# Fitting a nanobody to a Nudix hydrolase domain

The starting design is a 119-residue nanobody, and the model finds no reliable way to seat it on its target, a Nudix hydrolase domain-containing protein from Actinomycetes. All structures and binding changes described here are computed, not measured.

Target sequence: MEPLAAEVWVIDPACTHVLLVRHRWRGWVPPGGKVEPGETPRAAASRELVEETGVWAELLPVPAAVSVRSYRADWSPTLGLSYAAIVDRDVPLDGQSGQPPRWFDLGEEWESVFPEDRGRIRAHVRRLAAGRSGAAC

Starting nanobody: QGQLVESGGGLVQPGGSLRLSCADAGSSFAINVLAWYRQAPGKERELVARIDPEDDTYYADFVKGRFTISRDNAKSTLYLQMNSLKPEDTAMYYCARFSTENFIQRAYWGQGTRVTVSA

Modelled complex:
Amino acid sequence: MEPLAAEVWVIDPACTHVLLVRHRWRGWVPPGGKVEPGETPRAAASRELVEETGVWAELLPVPAAVSVRSYRADWSPTLGLSYAAIVDRDVPLDGQSGQPPRWFDLGEEWESVFPEDRGRIRAHVRRLAAGRSGAAC
Amino acid sequence: QGQLVESGGGLVQPGGSLRLSCADAGSSFAINVLAWYRQAPGKERELVARIDPEDDTYYADFVKGRFTISRDNAKSTLYLQMNSLKPEDTAMYYCARFSTENFIQRAYWGQGTRVTVSA
């Protein structure tokens, strides 16, 4: 059984920016990681968000996306769940040692091994702006 | 909204102690994540410690057991006990409350209290 991964697309209330973390091998990626034994993907996403960014946020009820991708050198496909959260940009960030987390404008490109992430996140933001997923946008 | 007021800062010698307090006039104190941040001149505001509604705590690496965050829900007051103070702890100290409303996480800040550790 391949491990599960979970991540969080953290969007500001204006739906113009996303919060990303710097990964040594992957570039800028959403905060996230491996789902541990005994942990749900939602719990893992929340835990990784706090660990990597210092942000506590209630995740939106429905996952934003599902993917299957190879995350590292072993090339085994991994099922990943992407949750969403809405966080005001003035909430302080506290990254792990190394690079701090950073807000990126959704109109800019960022260095990543997953260049499709920007498009996936932008599509989800359009759904939020249509008014079905919460108070954002 | 909901005013946070810090107190307890001052001038102290290296090795000394201070206890900071943060009175929170806002509602729902017990169910929010609360934290202390600090900002030295010319530096970014950085987390010192935080406490969640279950009383689980987190401390920045530089604290190394010297500071203790706590709260008194009956008094709606957050505390930071700072021991073994060093000159590099000199900063403006802020309390913060993080609240979620309609799935939006927001931060609320006090005005800060100054701590100066002078050799």

Residues are numbered sequentially along each chain, not by an antibody scheme. Each variant is made from, and compared with, the best design so far, called the template.

## The CDR3 loop

The mutation p.Gln105Glu replaces a neutral amide in CDR3, the third binding loop, with an acid of similar shape. With the template's placement unsettled, Gln105 has no assignable partners. The variant scores below the template. It also lacks a dependable pose, so any penalty from the negative charge is conjecture.

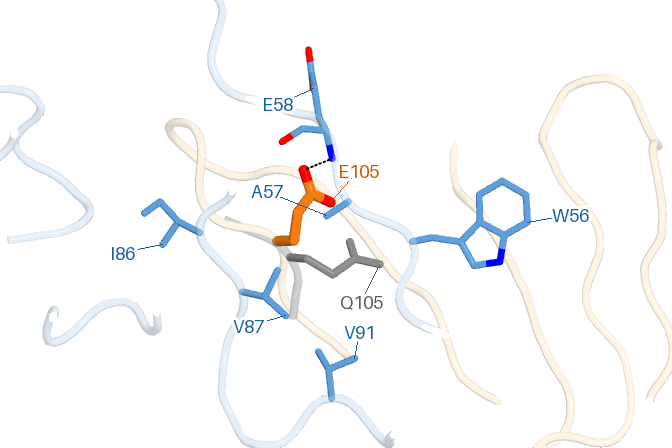
The p.Gln105Glu site, with the old side chain in gray, the new one in orange and target residues, including Trp56, Ala57 and Val87, in blue. The close-ups each come from a single predicted structure, whose polar contacts are dashed; the discussion ignores those that don't recur across predictions.

In p.Thr100Asn, a branched hydroxyl side chain with unknown contacts gives way to an amide. Predicted affinity hardly moves, and the template is kept. Placement remains uncertain, though either small polar residue seems acceptable here.

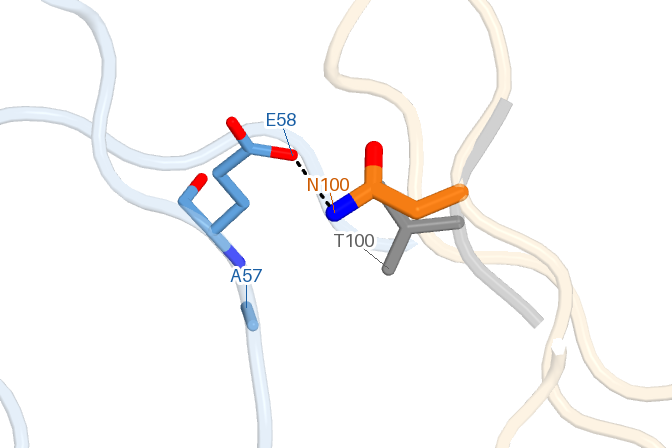
The p.Thr100Asn site with target Ala57 and Glu58.

With p.Arg106Lys, the positive charge stays but the flat guanidinium group goes. What the arginine touches at this stage is unclear. This variant ranks lower and has no settled position on the target. Charge alone may not be enough, since arginine also offers more hydrogen-bond donors.

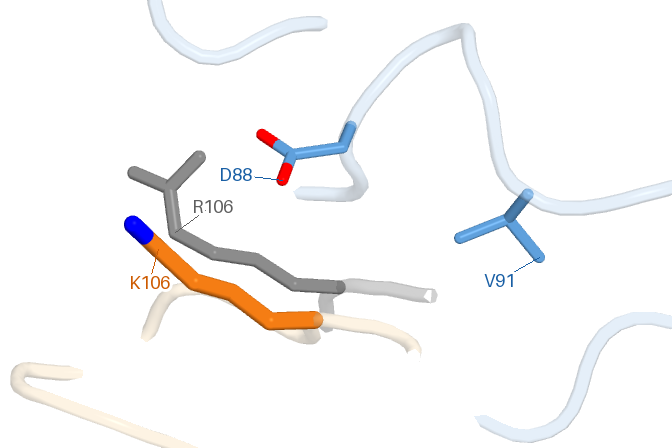
The p.Arg106Lys site with target Asp88 and Val91.

The pair p.Phe98Tyr + p.Asn102Leu adds a hydroxyl to a ring and exchanges an amide for a hydrocarbon. Neither original residue has defined partners. By the model, the variant is less likely to bind. No trustworthy pose emerges, and this comparison cannot divide the loss between the mutations.

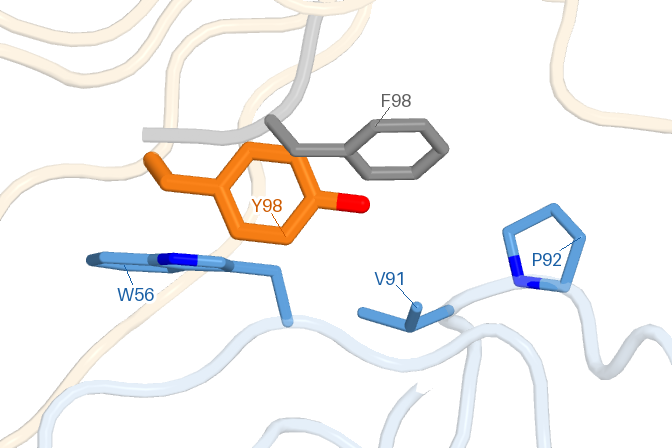
The p.Phe98Tyr site with target Trp56, Val91 and Pro92.

The mutation p.Phe103Ile trades an aromatic ring, its contacts undetermined, for a branched aliphatic side chain. Predicted affinity falls. Both residues are hydrophobic, and with the pose unresolved there are no contacts to explain the difference.

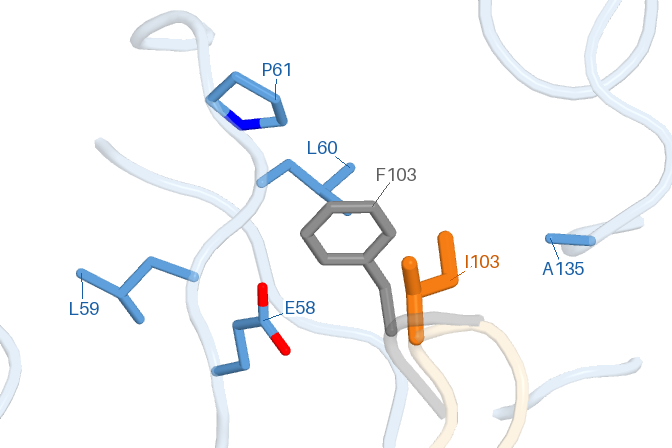
The p.Phe103Ile site with target residues including Glu58, Leu60 and Pro61.

In p.Phe103Lys + p.Ile104Trp, neighboring hydrophobic residues with no established partners become a flexible cation and a bulky aromatic. The variant scores below the template. Its placement is doubtful too, and the charge, the bulk or both could be responsible.

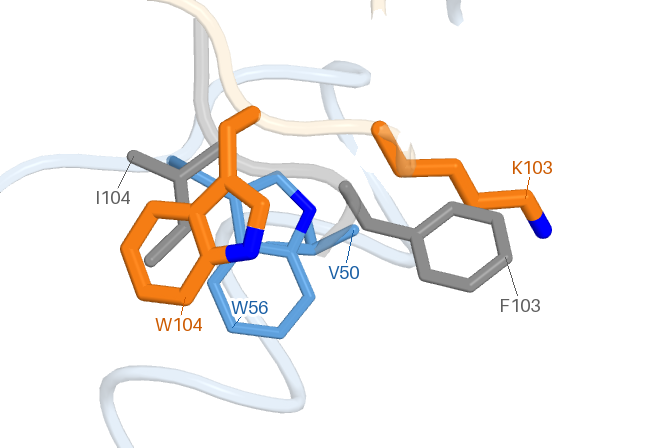
The p.Phe103Lys + p.Ile104Trp sites, with the old binder overlaid on the new pose, and target Val50 and Trp56.

The mutation p.Phe98Ser puts a small polar group in place of a large nonpolar ring whose surroundings are uncertain. The design ranks lower, again without a reliable pose. Loss of hydrophobic surface is a plausible cause.

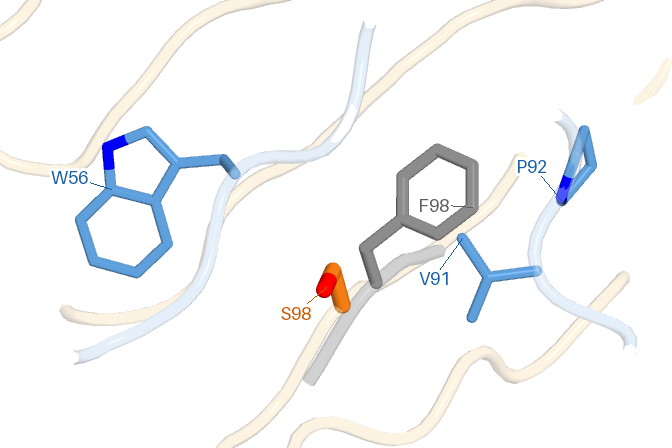
The p.Phe98Ser site with target Trp56, Val91 and Pro92.

With p.Ala107Val, an alanine lacking defined contacts gains two methyl groups. Predicted affinity rises, and this variant becomes the template. The model now places the nanobody with confidence, resting Val107 against Asp90 and Val91 in a target loop. The larger side chain probably fills space there, and its branching may also favor an extended CDR3 backbone.

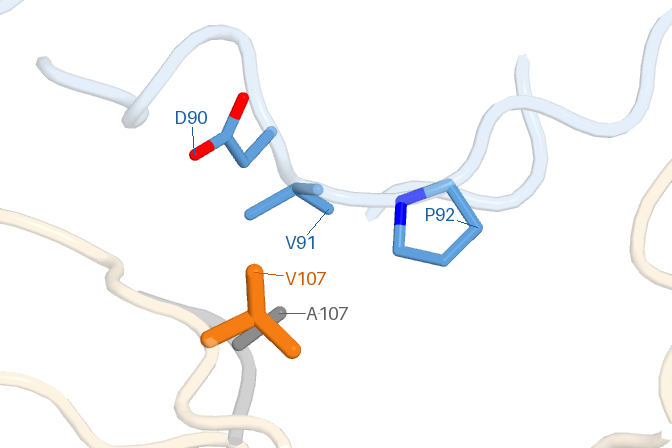
The p.Ala107Val site with target Asp90, Val91 and Pro92.

## Across the three binding loops

The variant p.Tyr58Lys + p.Glu101Asp introduces a positive charge in CDR2 and shortens an acid in CDR3. Neither original side chain touches the target consistently. The pair scores above the template, and both mutations are carried forward.

The binder's Lys58 forms a salt bridge with target Asp94, while Asp101 finds no lasting partner. Elsewhere, binder Thr100 loses its contact with target Glu58. The new charge pairing is the likeliest source of the gain, but neither mutation is tested alone.

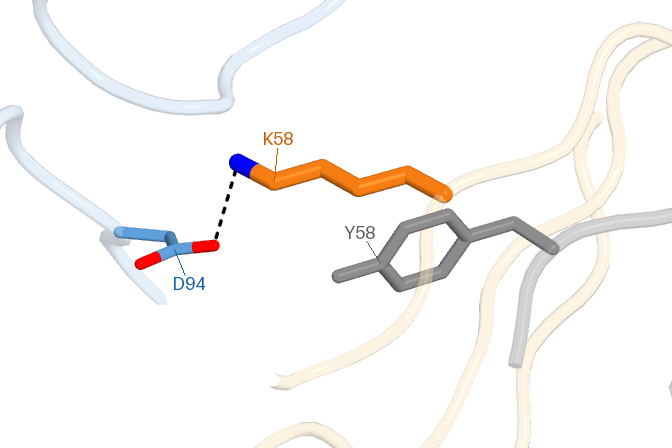
The p.Tyr58Lys site with target Asp94.

In CDR1, p.Val33Glu places an acid where valine lies against target Trp56. The ranking is essentially unchanged, so the template keeps valine. Glu33 meets the same tryptophan, perhaps using its methylene groups to stand in for the valine's nonpolar surface.

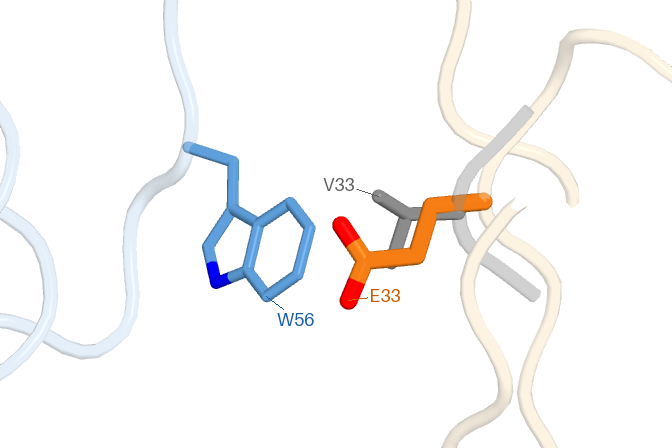
The p.Val33Glu site with target Trp56.

The mutation p.Gln105Leu removes an amide from CDR3. In the template, Gln105 hydrogen-bonds to the backbone of target Trp56 and sits against Ala57 and Val87, while its own backbone pairs with that of target Ile86 and Asp88. The variant is more likely to bind, by the model, and takes over as template.

Leu105 gives up the side-chain hydrogen bond, keeps the other contacts and also reaches target Val91. Alanine and valines make a nonpolar setting, where a polar group may not repay the cost of shedding water. That reading also fits the earlier drop with glutamate.

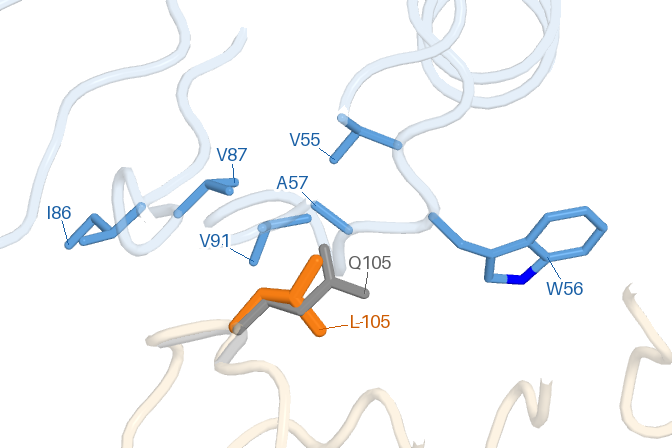
The p.Gln105Leu site with target residues including Trp56, Ala57, Val87 and Val91.

In CDR2, p.Asp52Thr substitutes a neutral, branched residue for an acid that has no persistent contact with the target. This design ranks higher and becomes the template. Thr52 leans on target Trp56, joining binder Val33 and Arg50. Its methyl group probably suits the indole ring better than a strongly hydrated carboxylate does.

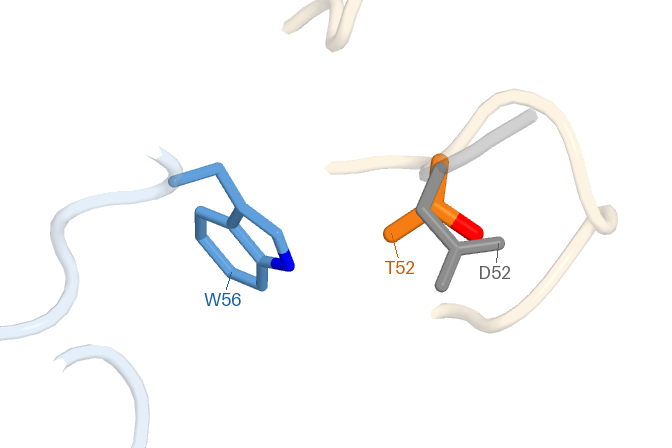
The p.Asp52Thr site with target Trp56.

## The phenylalanines of CDR3

Now p.Phe98Tyr is made alone, in a template where Phe98 rests on target Val91 and Pro92. Predicted affinity falls, and phenylalanine stays. Tyr98 touches the same residues, so the contacts do not account for the loss. One possibility is that a hydroxyl is poorly accommodated on this nonpolar patch, which would agree with the earlier tyrosine and serine variants.

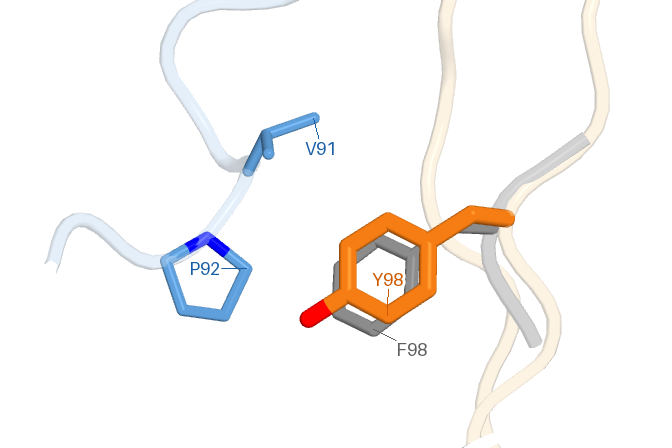
The p.Phe98Tyr site with target Val91 and Pro92.

The mutation p.Phe103Gly removes a side chain that spreads across target Glu58, Leu60 and Pro61. The variant scores about level with the template and is not adopted. Gly103 only grazes target Ile86, so the ring seems to contribute less than its contacts suggest. The earlier losses with isoleucine and the lysine-containing pair may reflect what was introduced, or the different template, more than the missing ring.

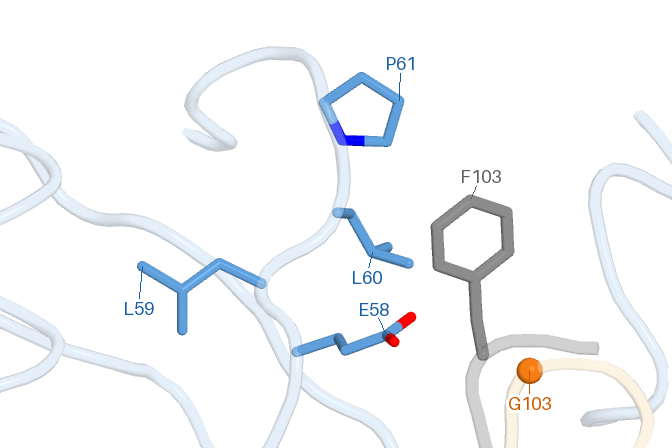
The p.Phe103Gly site with target Glu58, Leu59, Leu60 and Pro61.

## The base of CDR2

With p.Arg50Lys, one cation replaces another where the arginine lies against target Trp56. Predicted affinity holds roughly steady, and the template retains arginine. Lys50 preserves the tryptophan contact and adds a hydrogen bond to the backbone of target Gly54. That bond may simply replace one to water, or offset the loss of arginine's broader surface.

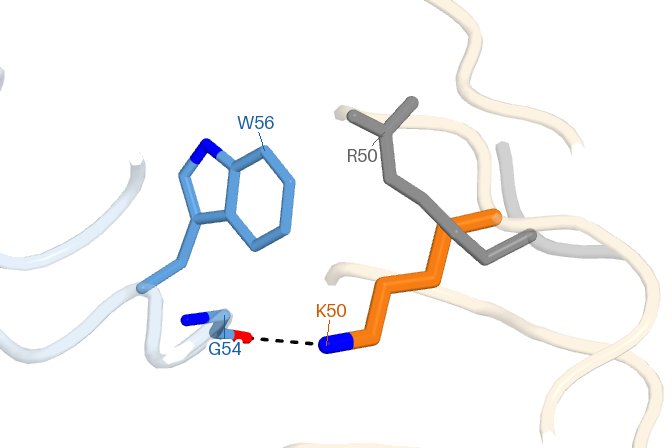
The p.Arg50Lys site with target Gly54 and Trp56.

## The interface as a whole

The best design carries p.Asp52Thr + p.Tyr58Lys + p.Glu101Asp + p.Gln105Leu + p.Ala107Val. It ranks far above the starting nanobody, and its interface is predicted with confidence.

Final sequence: QGQLVESGGGLVQPGGSLRLSCADAGSSFAINVLAWYRQAPGKERELVARITPEDDTKYADFVKGRFTISRDNAKSTLYLQMNSLKPEDTAMYYCARFSTDNFILRVYWGQGTRVTVSA

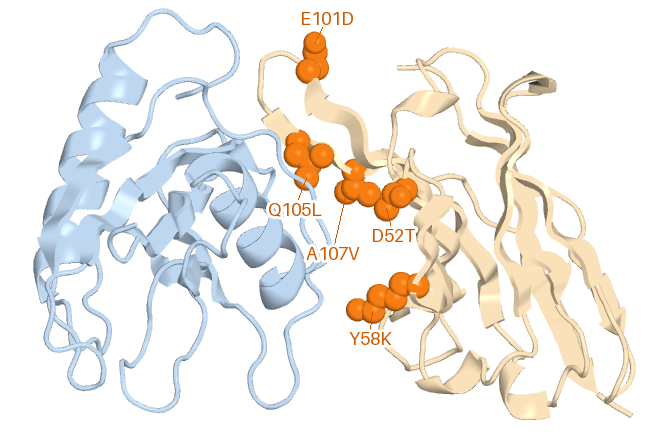
The final complex, with the target in pale blue, the nanobody in pale orange and side chains that differ from the start as orange spheres.

The predictions favor a binder that covers target Val87, Val91 and Pro92 with nonpolar side chains. In CDR3, that means leucine at 105, valine at 107 and phenylalanine at 98, with framework Tyr37 and Trp109 also meeting the proline. Backbone hydrogen bonds from Leu105 to target Ile86 and Asp88 align the loop. Alongside, binder Ile104 contacts target Pro13 and Ile86, and binder Asn102 reaches target Ala135.

Target Trp56 forms a second patch, met by binder positions 33, 50 and 52. Threonine is preferred to aspartate at 52, while glutamate at 33 and lysine at 50 are tolerated. The modelled interface also pairs positive side chains with the target's acids: Arg106 with Asp88, and Lys58 with Asp94.

The predictions disfavor tyrosine at 98 and, on the less certain evidence of variants with no settled pose, serine at 98, isoleucine at 103, glutamate at 105 and lysine at 106. They give little extra credit for the ring at 103 over glycine, or for an added hydrogen bond at 50. What they mainly favor is nonpolar side chains fitted to the target's nonpolar surface, with complementary charges nearby.